An aspartate stands at one end of a largely hydrophobic surface on the target, a two-component sensor histidine kinase protein (possibly just one domain of it). A nanobody is modelled against this surface and varied one candidate at a time. All structures and effects described here come from computational prediction, so real binding may differ.

Target sequence: MPLLLIVDDEVDITDTYSMLLELHGYRVITACHGADALDKARQHWPDLVISDCMMPVMNGLELCAALRRLPGGAQLPVILCSGAPERHDLSQSSHNLFLRKPVFFDRLLEEIGRLLPGRP

Starting nanobody: EVQVVESGGGLVQPGGSLRLSCAASGFTLSGSYIIYGWYRQAPGNQHERVAIITYDGETGYPDSVKGRFTISRDNAKNTGYLQMNSLKSEDTAVYYCAAINVNRGLKFYWGQGTQVTVSS

Folding the sequences together gives this model.
């Protein structure tokens, strides 16, 4: 089962996405900001990361850049979610997909499936 | 305007039962994309999810209430329910309902809470 890392500073959000994604056949780990996410990714390398952009300590853009510097990071799919439109500088952050909030859950499932590296 | 109203709280003896209701209004959709969650918070504690039910009827409970609490829903009435049996003094808390719209990301609509007190 693919391992997803869900990063959002709102615990009710990560709790709810964990439950929904597990019902759809994924394993899920959660993090409350970018630094927490990096630590957890080092311990259990995920198959895909979904992160909010605006978070304390380390935001989603900083997280994406940091993940890219780790072994295997160049190939790690990263989805960023934001309440703001994607800006030109955001599009240069090496993320694989940008989703503007609110993110429809069926759309999120579809994009996860497209970005995963072909696991059964 | 979406509104969520809890009812059914009160004072009950240990071993007793209460049924909480969570009436949601102001949605333009059927309940097809609405999740109901019940949460509780005792003074000095962080809130705890005690039940969740998805739009297709899958349910989840923590071990602390599993087997004693049952969540259900009536989509024709846009209402979620929490049946609480075998109540213990540890169940004393303010209980909050959330209606969660997955078509709007995870948009949480919280009620104002209903007090449940389990005491002799």
């Amino acid at each position: 089962m693919p391992l997803l890392l869900i990063v959002d500073d709102e615990v009710d959000i990560t709790d709810t996405y964990s439950m929904l994604l597990e019902l759809h056949g994924y394993r899920v780990i959660t993090a409350c900001h970018g630094a927490d996410a990096l630590d957890k990714a080092r311990q259990h390398w995920p198959d895909l990361v979904i992160s909010d952009c605006m978070m304390p300590v380390m935001n989603g853009l900083e997280l994406c850049a940091a993940l890219r510097r780790l072994p295997g990071g160049a190939q790690l799919p990263v989805i960023l979610c934001s309440g703001a439109p994607e800006r030109h500088d955001l599009s240069q952050s090496s993320h694989n997909l940008f989703l503007r909030k609110p993110v429809f859950f069926d759309r999120l499932l579809e994009e996860i499936g497209r970005l995963l590296p072909g696991r059964p | 305007e979406v509104q969520v109203v809890e009812s059914g709280g009160g004072l009950v003896q240990p071993g007793g039962s209460l049924r909480l209701s969570c009436a949601a209004s102001g949605f333009t959709l059927s309940g097809s994309y609405i999740i109901y969650g019940w949460y509780r918070q005792a003074p000095g504690n962080q809130h705890e999810r005690v039940a969740i039910i998805t739009y297709d009827g899958e349910t989840g409970y923590p071990d602390s209430v599993k087997g004693r609490f049952t969540i259900s829903r009536d989509n024709a009435k846009n209402t979620g329910y929490l049946q609480m049996n075998s109540l213990k003094s540890e169940d004393t808390a303010v209980y909050y309902c959330a209606a969660i719209n997955v078509n709007r990301g995870l948009k949480f609509y919280w009620g104002q809470g209903t007090q449940v007190t389990v005491s002799s």

Numbering is sequential along each chain, with no antibody scheme applied. The aspartate is target Asp12, and the starting design lies along the helix that runs from it. Binder His47, in the framework, hydrogen-bonds to it, and binder Phe108 rests against it. Framework Arg49 forms a salt bridge with target Asp15, while the binding loops, CDR1 to CDR3, cover target Ile13, Thr16, Tyr17, Met19, Leu20 and Leu23. Each candidate is made from, and compared with, the best sequence so far, called the working design.

Q: What does G105T, in CDR3, do?

A: Predicted affinity decreases sharply. Binder Gly105 only grazes target Tyr17 and the target loop from Pro102 to Phe104, and with threonine the nanobody has no reliable placement. A branched side chain may lack room here, or disfavor a backbone shape that glycine allows.

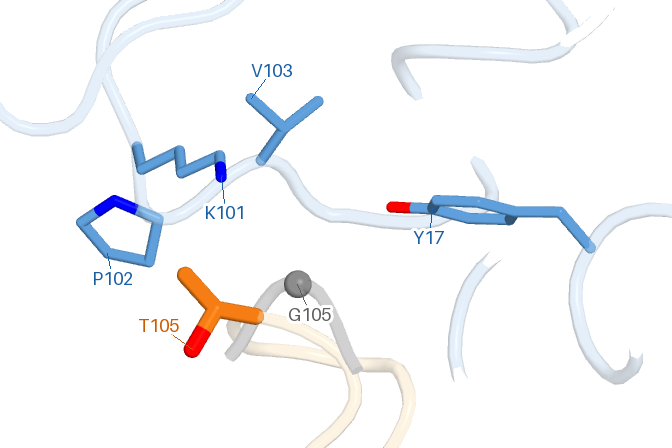
G105T is shown near target Tyr17, Pro102 and Val103, with the old side chain gray, the new one orange and target residues blue. Each close-up shows one of several predicted models, with close polar atoms joined by dashes; the description keeps to bonds found in a majority of the models.

Q: How does the neighboring mutation L106F fare?

A: This candidate is predicted to bind worse. Binder Leu106 nestles against target Ile13, Thr16 and Tyr17, whereas the phenylalanine version cannot be positioned with confidence. Both residues are hydrophobic, so the likely difficulty is the size and flatness of the ring.

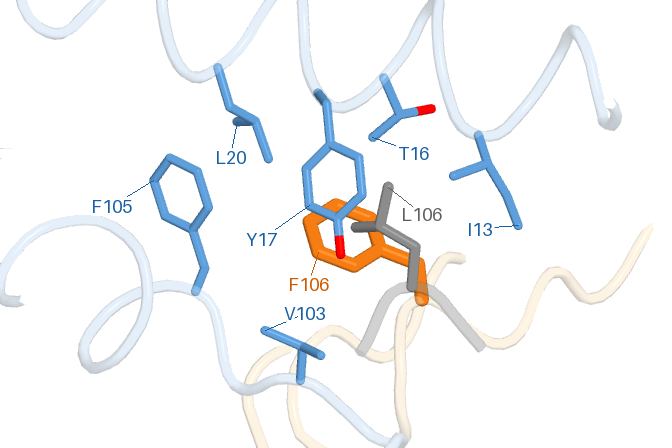
L106F is shown among target Ile13, Thr16, Tyr17 and Leu20.

Q: What follows from R104K, which exchanges one positive CDR3 residue for another?

A: Predicted binding is about the same. Either side chain just brushes target Pro102. Binder Trp110 gains contact with target Asp12 without evident benefit, and the working design keeps its arginine.

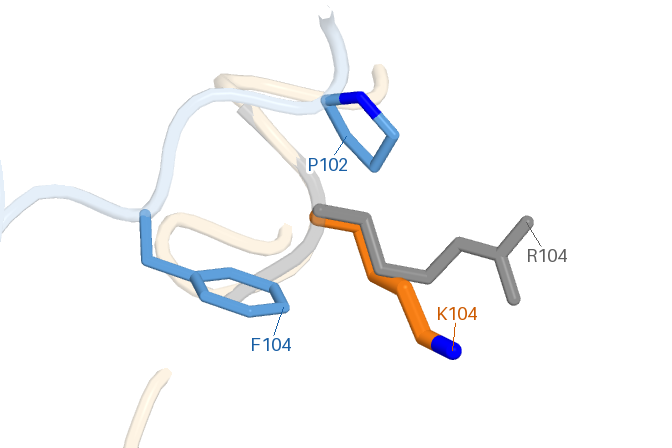
R104K appears beside target Pro102 and Phe104.

Q: What if F108R puts a positive charge late in CDR3?

A: The modelled interaction gets much weaker. Binder Phe108 lies against target Asp12, so arginine might seem a natural salt-bridge partner, yet no dependable complex emerges. The ring's packing probably matters more than an opportunity to pair charges.

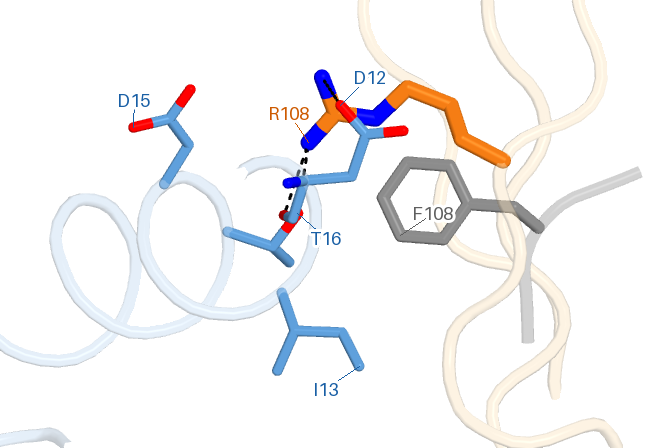
F108R is drawn with target Asp12, Ile13, Asp15 and Thr16.

Q: And F108L, which keeps that position hydrophobic?

A: It is predicted to bind far worse. The ring that meets target Asp12 is gone, and the nanobody's placement becomes uncertain. Hydrophobicity alone seems insufficient, perhaps because leucine lacks a broad, flat face.

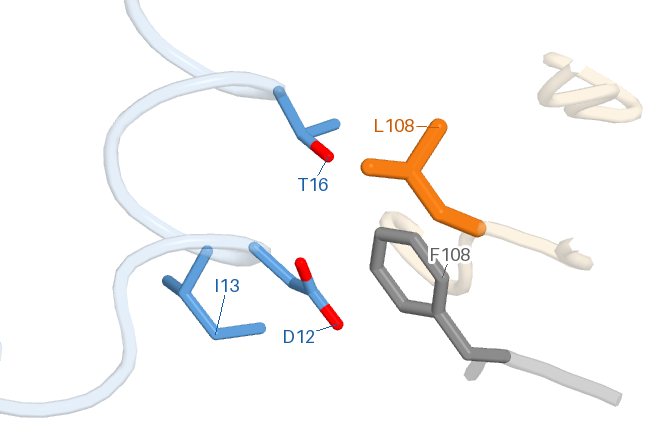
F108L is drawn with target Asp12, Ile13 and Thr16.

Q: How does Y33V+V102Y+G105M, spanning CDR1 and CDR3, compare?

A: Predicted affinity decreases. Beforehand, binder Tyr33 has no consistent partner, binder Val102 touches target Leu20, and binder Gly105 skims the target loop. The new contacts cannot be trusted. Losing the glycine is a plausible cause, given G105T, but the three effects cannot be separated.

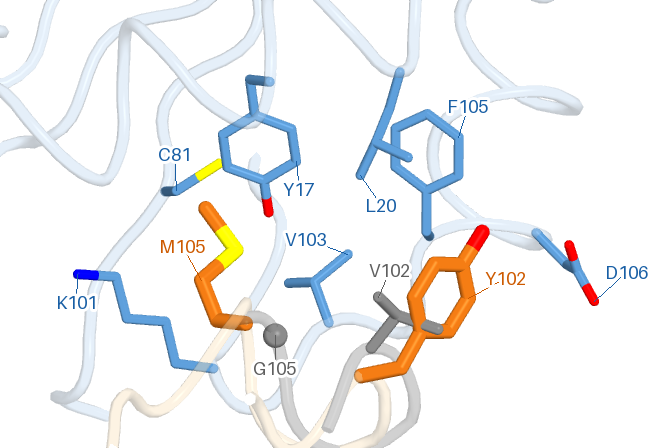
V102Y+G105M is shown with target Tyr17, Leu20, Val103 and Phe105.

Q: What about I52W+L106N+F108Q, in CDR2 and CDR3?

A: The combination is computed to be strongly unfavorable. It alters the binder's packing against target Met19, Ile13, Thr16, Tyr17 and Asp12 all at once, leaving no credible arrangement. Polar amides may replace the two hydrophobic CDR3 residues poorly, though the bulky tryptophan could also contribute.

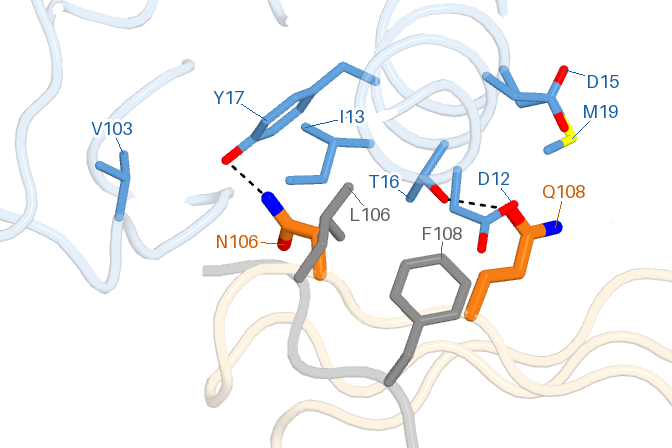
L106N+F108Q is shown with target Asp12, Ile13, Thr16 and Tyr17.

Q: What happens with a different ring, through F108H?

A: Predicted binding is weaker, though the loss is smaller than with arginine or leucine. The model cannot settle how histidine would meet target Asp12. Its flat ring may partly imitate phenylalanine while being too small or polar to replace it.

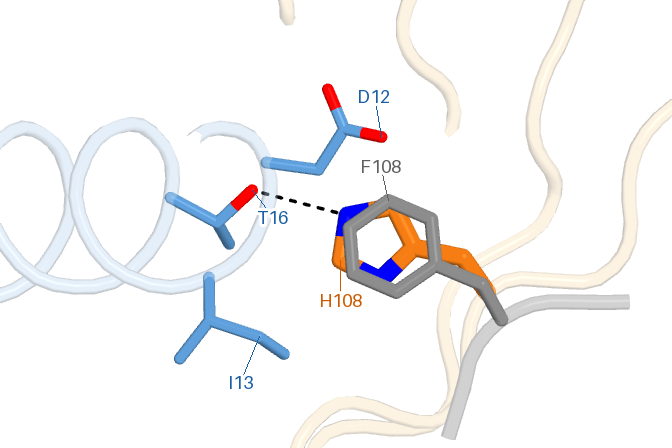
F108H appears near target Asp12, Ile13 and Thr16.

Q: What does I35L, a swap of isomers in CDR1, do?

A: Predicted affinity increases greatly. Binder residue 35 rests on target Leu20 both before and after, while binder Val102 gains contact with target Phe105. Moving the side chain's branch point may let CDR1 and CDR3 settle more closely on this hydrophobic patch. I35L enters the working design.

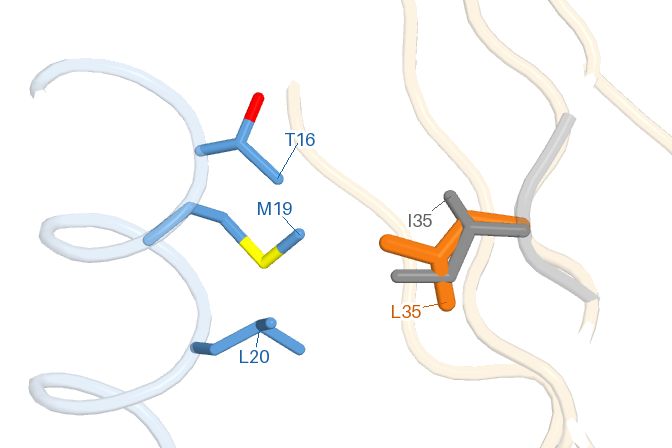
I35L appears near target Thr16, Met19 and Leu20.

Q: How does T54L+G105V+F108Y, in CDR2 and CDR3, fare?

A: This candidate is predicted to bind far worse. In the working design, binder Thr54 lightly touches target Met19, Leu20 and Leu23, binder Gly105 skims the site, and binder Phe108 meets target Asp12. The mutated complex is too uncertain to show which change is responsible.

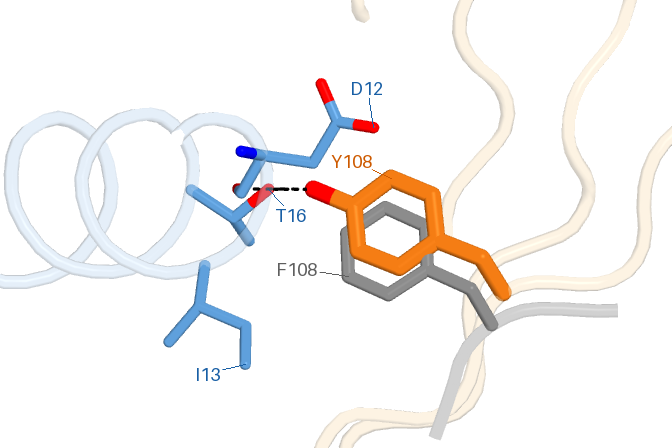
The F108Y mutation of this candidate is drawn with target Asp12, Ile13 and Thr16.

Q: What if T54I makes CDR2 more hydrophobic?

A: The modelled interaction gets weaker. Isoleucine presses against target Met19 and Leu23, where threonine makes only glancing contact, so the contacts do not explain the loss. More hydrophobic packing does not guarantee a better prediction.

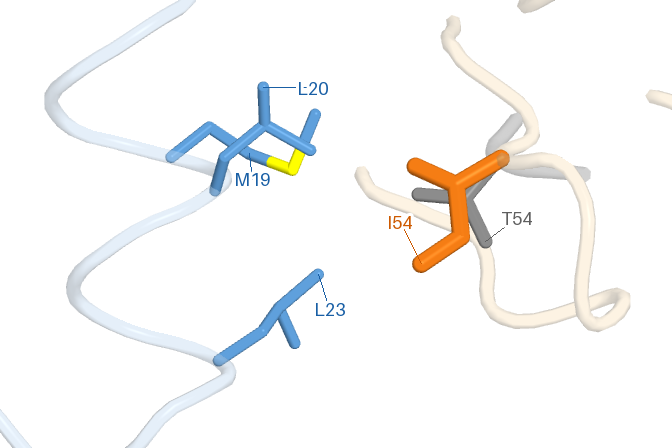
T54I is shown beside target Met19, Leu20 and Leu23.

Q: What does F108Y do on its own?

A: Predicted binding is much weaker. Tyrosine adds only a hydroxyl to the ring lying against target Asp12, yet the nanobody loses its well-defined position. That group may be hard to fit or costly to bury. This mutation could suffice to explain the result for T54L+G105V+F108Y, although that does not clear the other two.

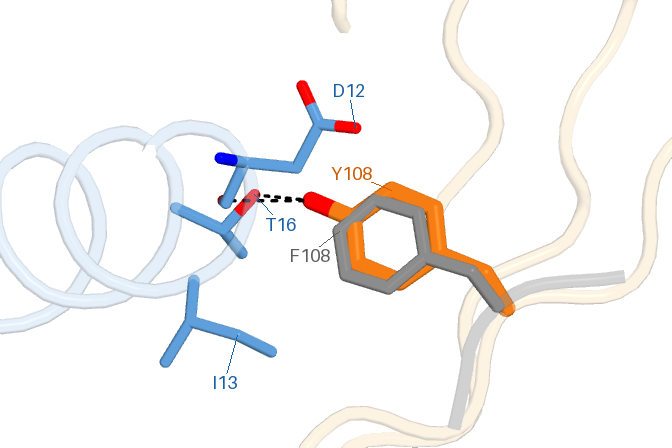
F108Y is shown beside target Asp12, Ile13 and Thr16.

Q: Where does L35V+T54I+V102L, with one mutation in each CDR, lead?

A: Predicted affinity decreases steeply. Binder Val35 loses the hold that leucine has on target Leu20, which binder Ile54 and Leu102 now touch. Leu102 also retains contact with target Phe105, but binder Glu58 leaves target Leu23. The shorter residue 35 may shift the fit, though T54I is already unfavorable alone.

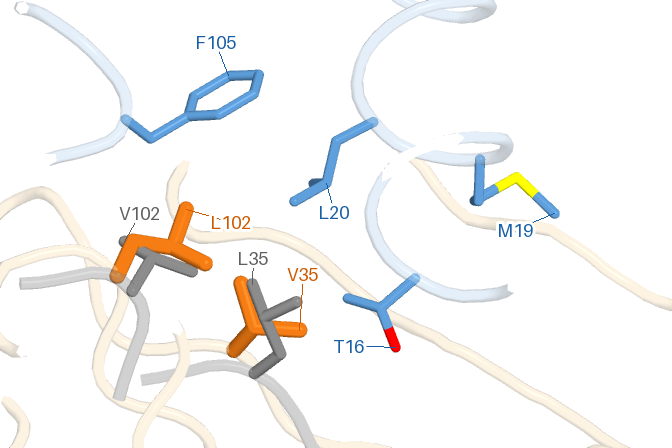
L35V+V102L is drawn with target Thr16, Met19, Leu20 and Phe105.

Q: What about E58D+G60D+V102I, in CDR2 and CDR3?

A: The combination is computed to be favorable. Binder Asp58 preserves the contact with target Leu23, and binder Asp60 just reaches target Met19, where glycine has no steady contact. Binder Ile102 still lies against target Phe105 and adds a hydrogen bond between their backbones.

Nearby, binder Asn103 now leans on target Phe104 and bonds to the backbone of target Phe105, while binder Gly105 pairs its backbone with that of target Val103. This closer pairing of CDR3 with the target plausibly explains the gain, but no single mutation can take the credit. All three join the working design.

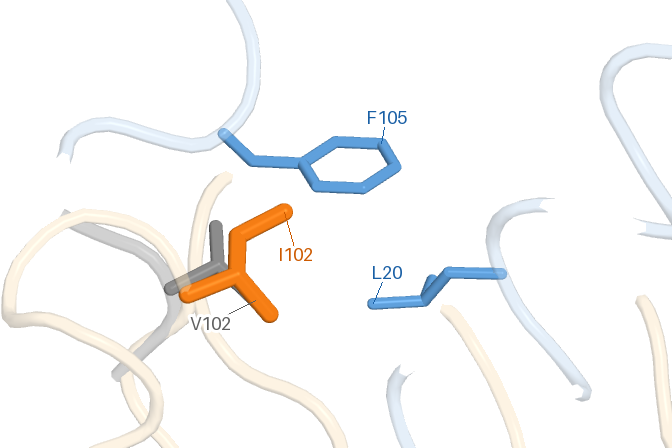
The V102I mutation of this candidate is drawn with target Leu20 and Phe105.

Q: How does CDR3 respond to G105L?

A: The modelled interaction gets far weaker. Leucine reaches target Tyr17, Cys81, Lys101 and Val103, but glycine's backbone hydrogen bond to target Val103 disappears, as does the one between binder Ile102 and target Phe105. A side chain here seems to disturb the backbone's close approach, which fits the losses in candidates carrying threonine, methionine or valine.

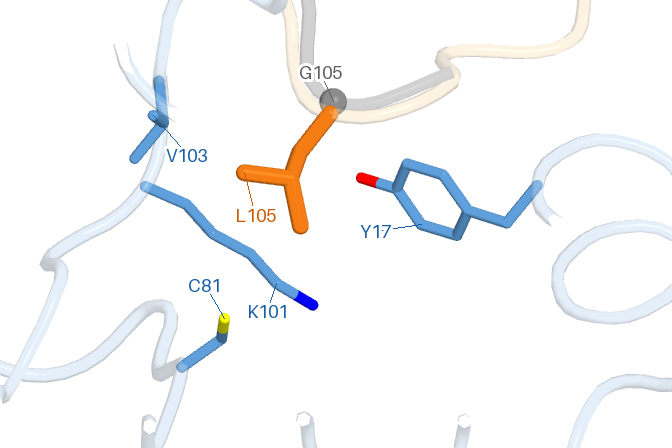
G105L is shown among target Tyr17, Cys81, Lys101 and Val103.

Q: What comes of Y36F, which removes a hydroxyl from CDR1?

A: Predicted affinity is essentially unchanged. Neither ring makes lasting contact with the target, so the hydroxyl probably has little role at the interface. The working design keeps Tyr36.

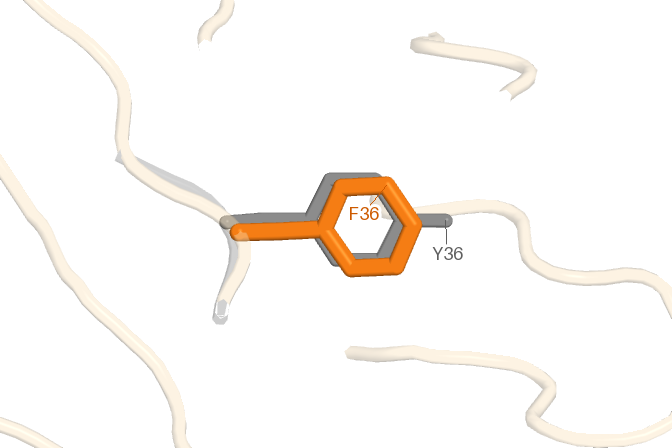
Y36F is shown with no target residue close enough to draw.

Q: What if I102Y places an aromatic ring in CDR3?

A: This candidate is predicted to bind better. Binder Tyr102 spans target Leu20 and Phe105, although isoleucine's backbone bond to the latter is lost, as is a hydrogen bond from binder Asn103 to the same residue. Binder Tyr33 gains a hydrogen bond to target Asp106. Binder Arg49 trades its salt bridge with target Asp15 for packing and a bond to that residue's backbone.

The larger ring probably helps by joining hydrophobic residues on two target helices. Tyrosine also appears here in the unfavorable Y33V+V102Y+G105M, a reminder that a group's outcome says little about each member. I102Y is carried forward.

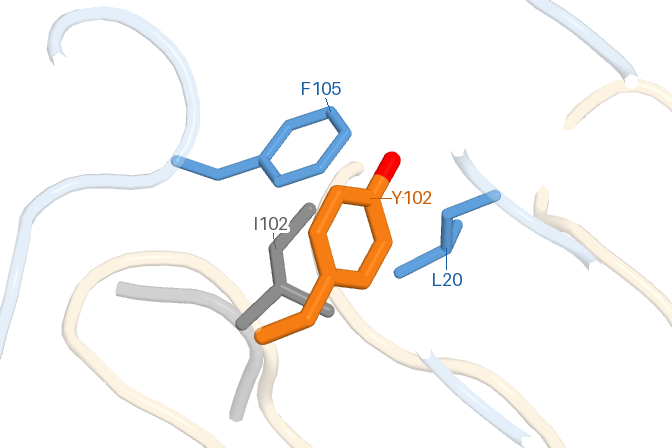
I102Y appears with target Leu20 and Phe105.

Q: How does T59N+Y102I+L106N, in CDR2 and CDR3, compare?

A: Predicted binding is far weaker. Binder Thr59 only brushes target Met19, but the other mutations remove the ring across target Leu20 and Phe105 and the leucine against target Ile13, Thr16 and Tyr17. No trustworthy complex results. Lost hydrophobic packing is the likely cause, though each mutation's share is unknown.

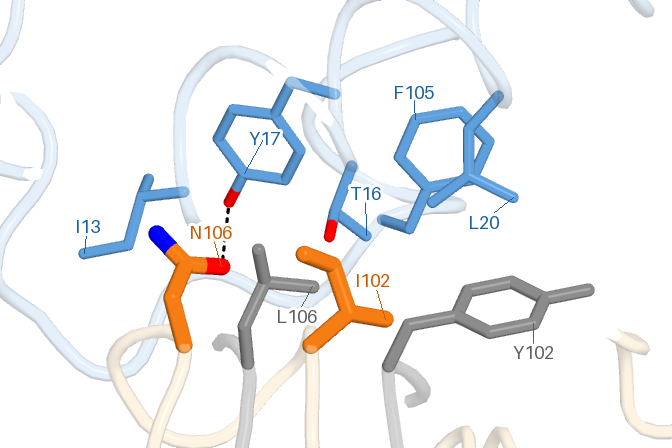
Y102I+L106N is shown with target Ile13, Thr16, Tyr17, Leu20 and Phe105.

The best design overall carries I35L+E58D+G60D+V102Y relative to the start. It is predicted to bind far better than the starting nanobody, and its interface is modelled with confidence.

Final sequence: EVQVVESGGGLVQPGGSLRLSCAASGFTLSGSYILYGWYRQAPGNQHERVAIITYDGDTDYPDSVKGRFTISRDNAKNTGYLQMNSLKSEDTAVYYCAAINYNRGLKFYWGQGTQVTVSS

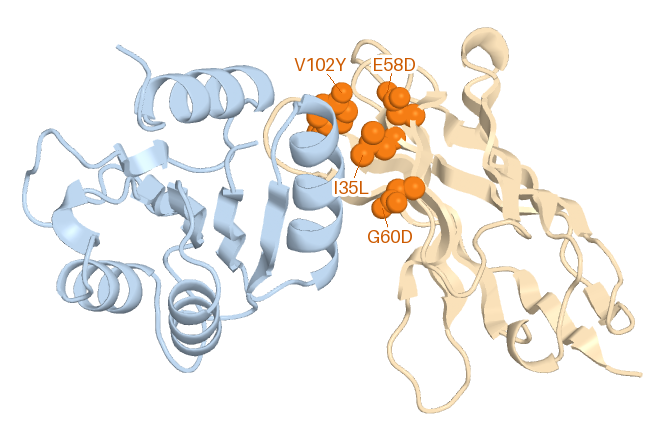
The whole final complex is shown with the target pale blue, the binder pale orange and the side chains that differ from the start as orange spheres.

The predictions favor a binder that covers this target's hydrophobic surface with closely fitted side chains. That means leucine at binder position 35 against target Leu20, tyrosine at 102 across target Leu20 and Phe105, leucine at 106 against target Ile13, Thr16 and Tyr17, and phenylalanine at 108 against target Asp12. They also favor glycine at binder position 105, in a stretch of CDR3 whose backbone bonds to target Val103 and Phe105. Around this core, binder Ile52, Thr54 and Asp58 cover target Met19 and Leu23. Binder Tyr33, His47 and Arg49 hydrogen-bond to target Asp106, Asp12 and Asp15 respectively, though none of these three is tested alone.

The predictions argue against adding a side chain at binder position 105, replacing Phe108 even with a close relative, or putting phenylalanine at 106 or isoleucine at 54. Asparagine at 106 and valine at 35 are also suspect, but appear only in combinations. On this surface, side-chain shape and room for the backbone seem to count for more than added bulk.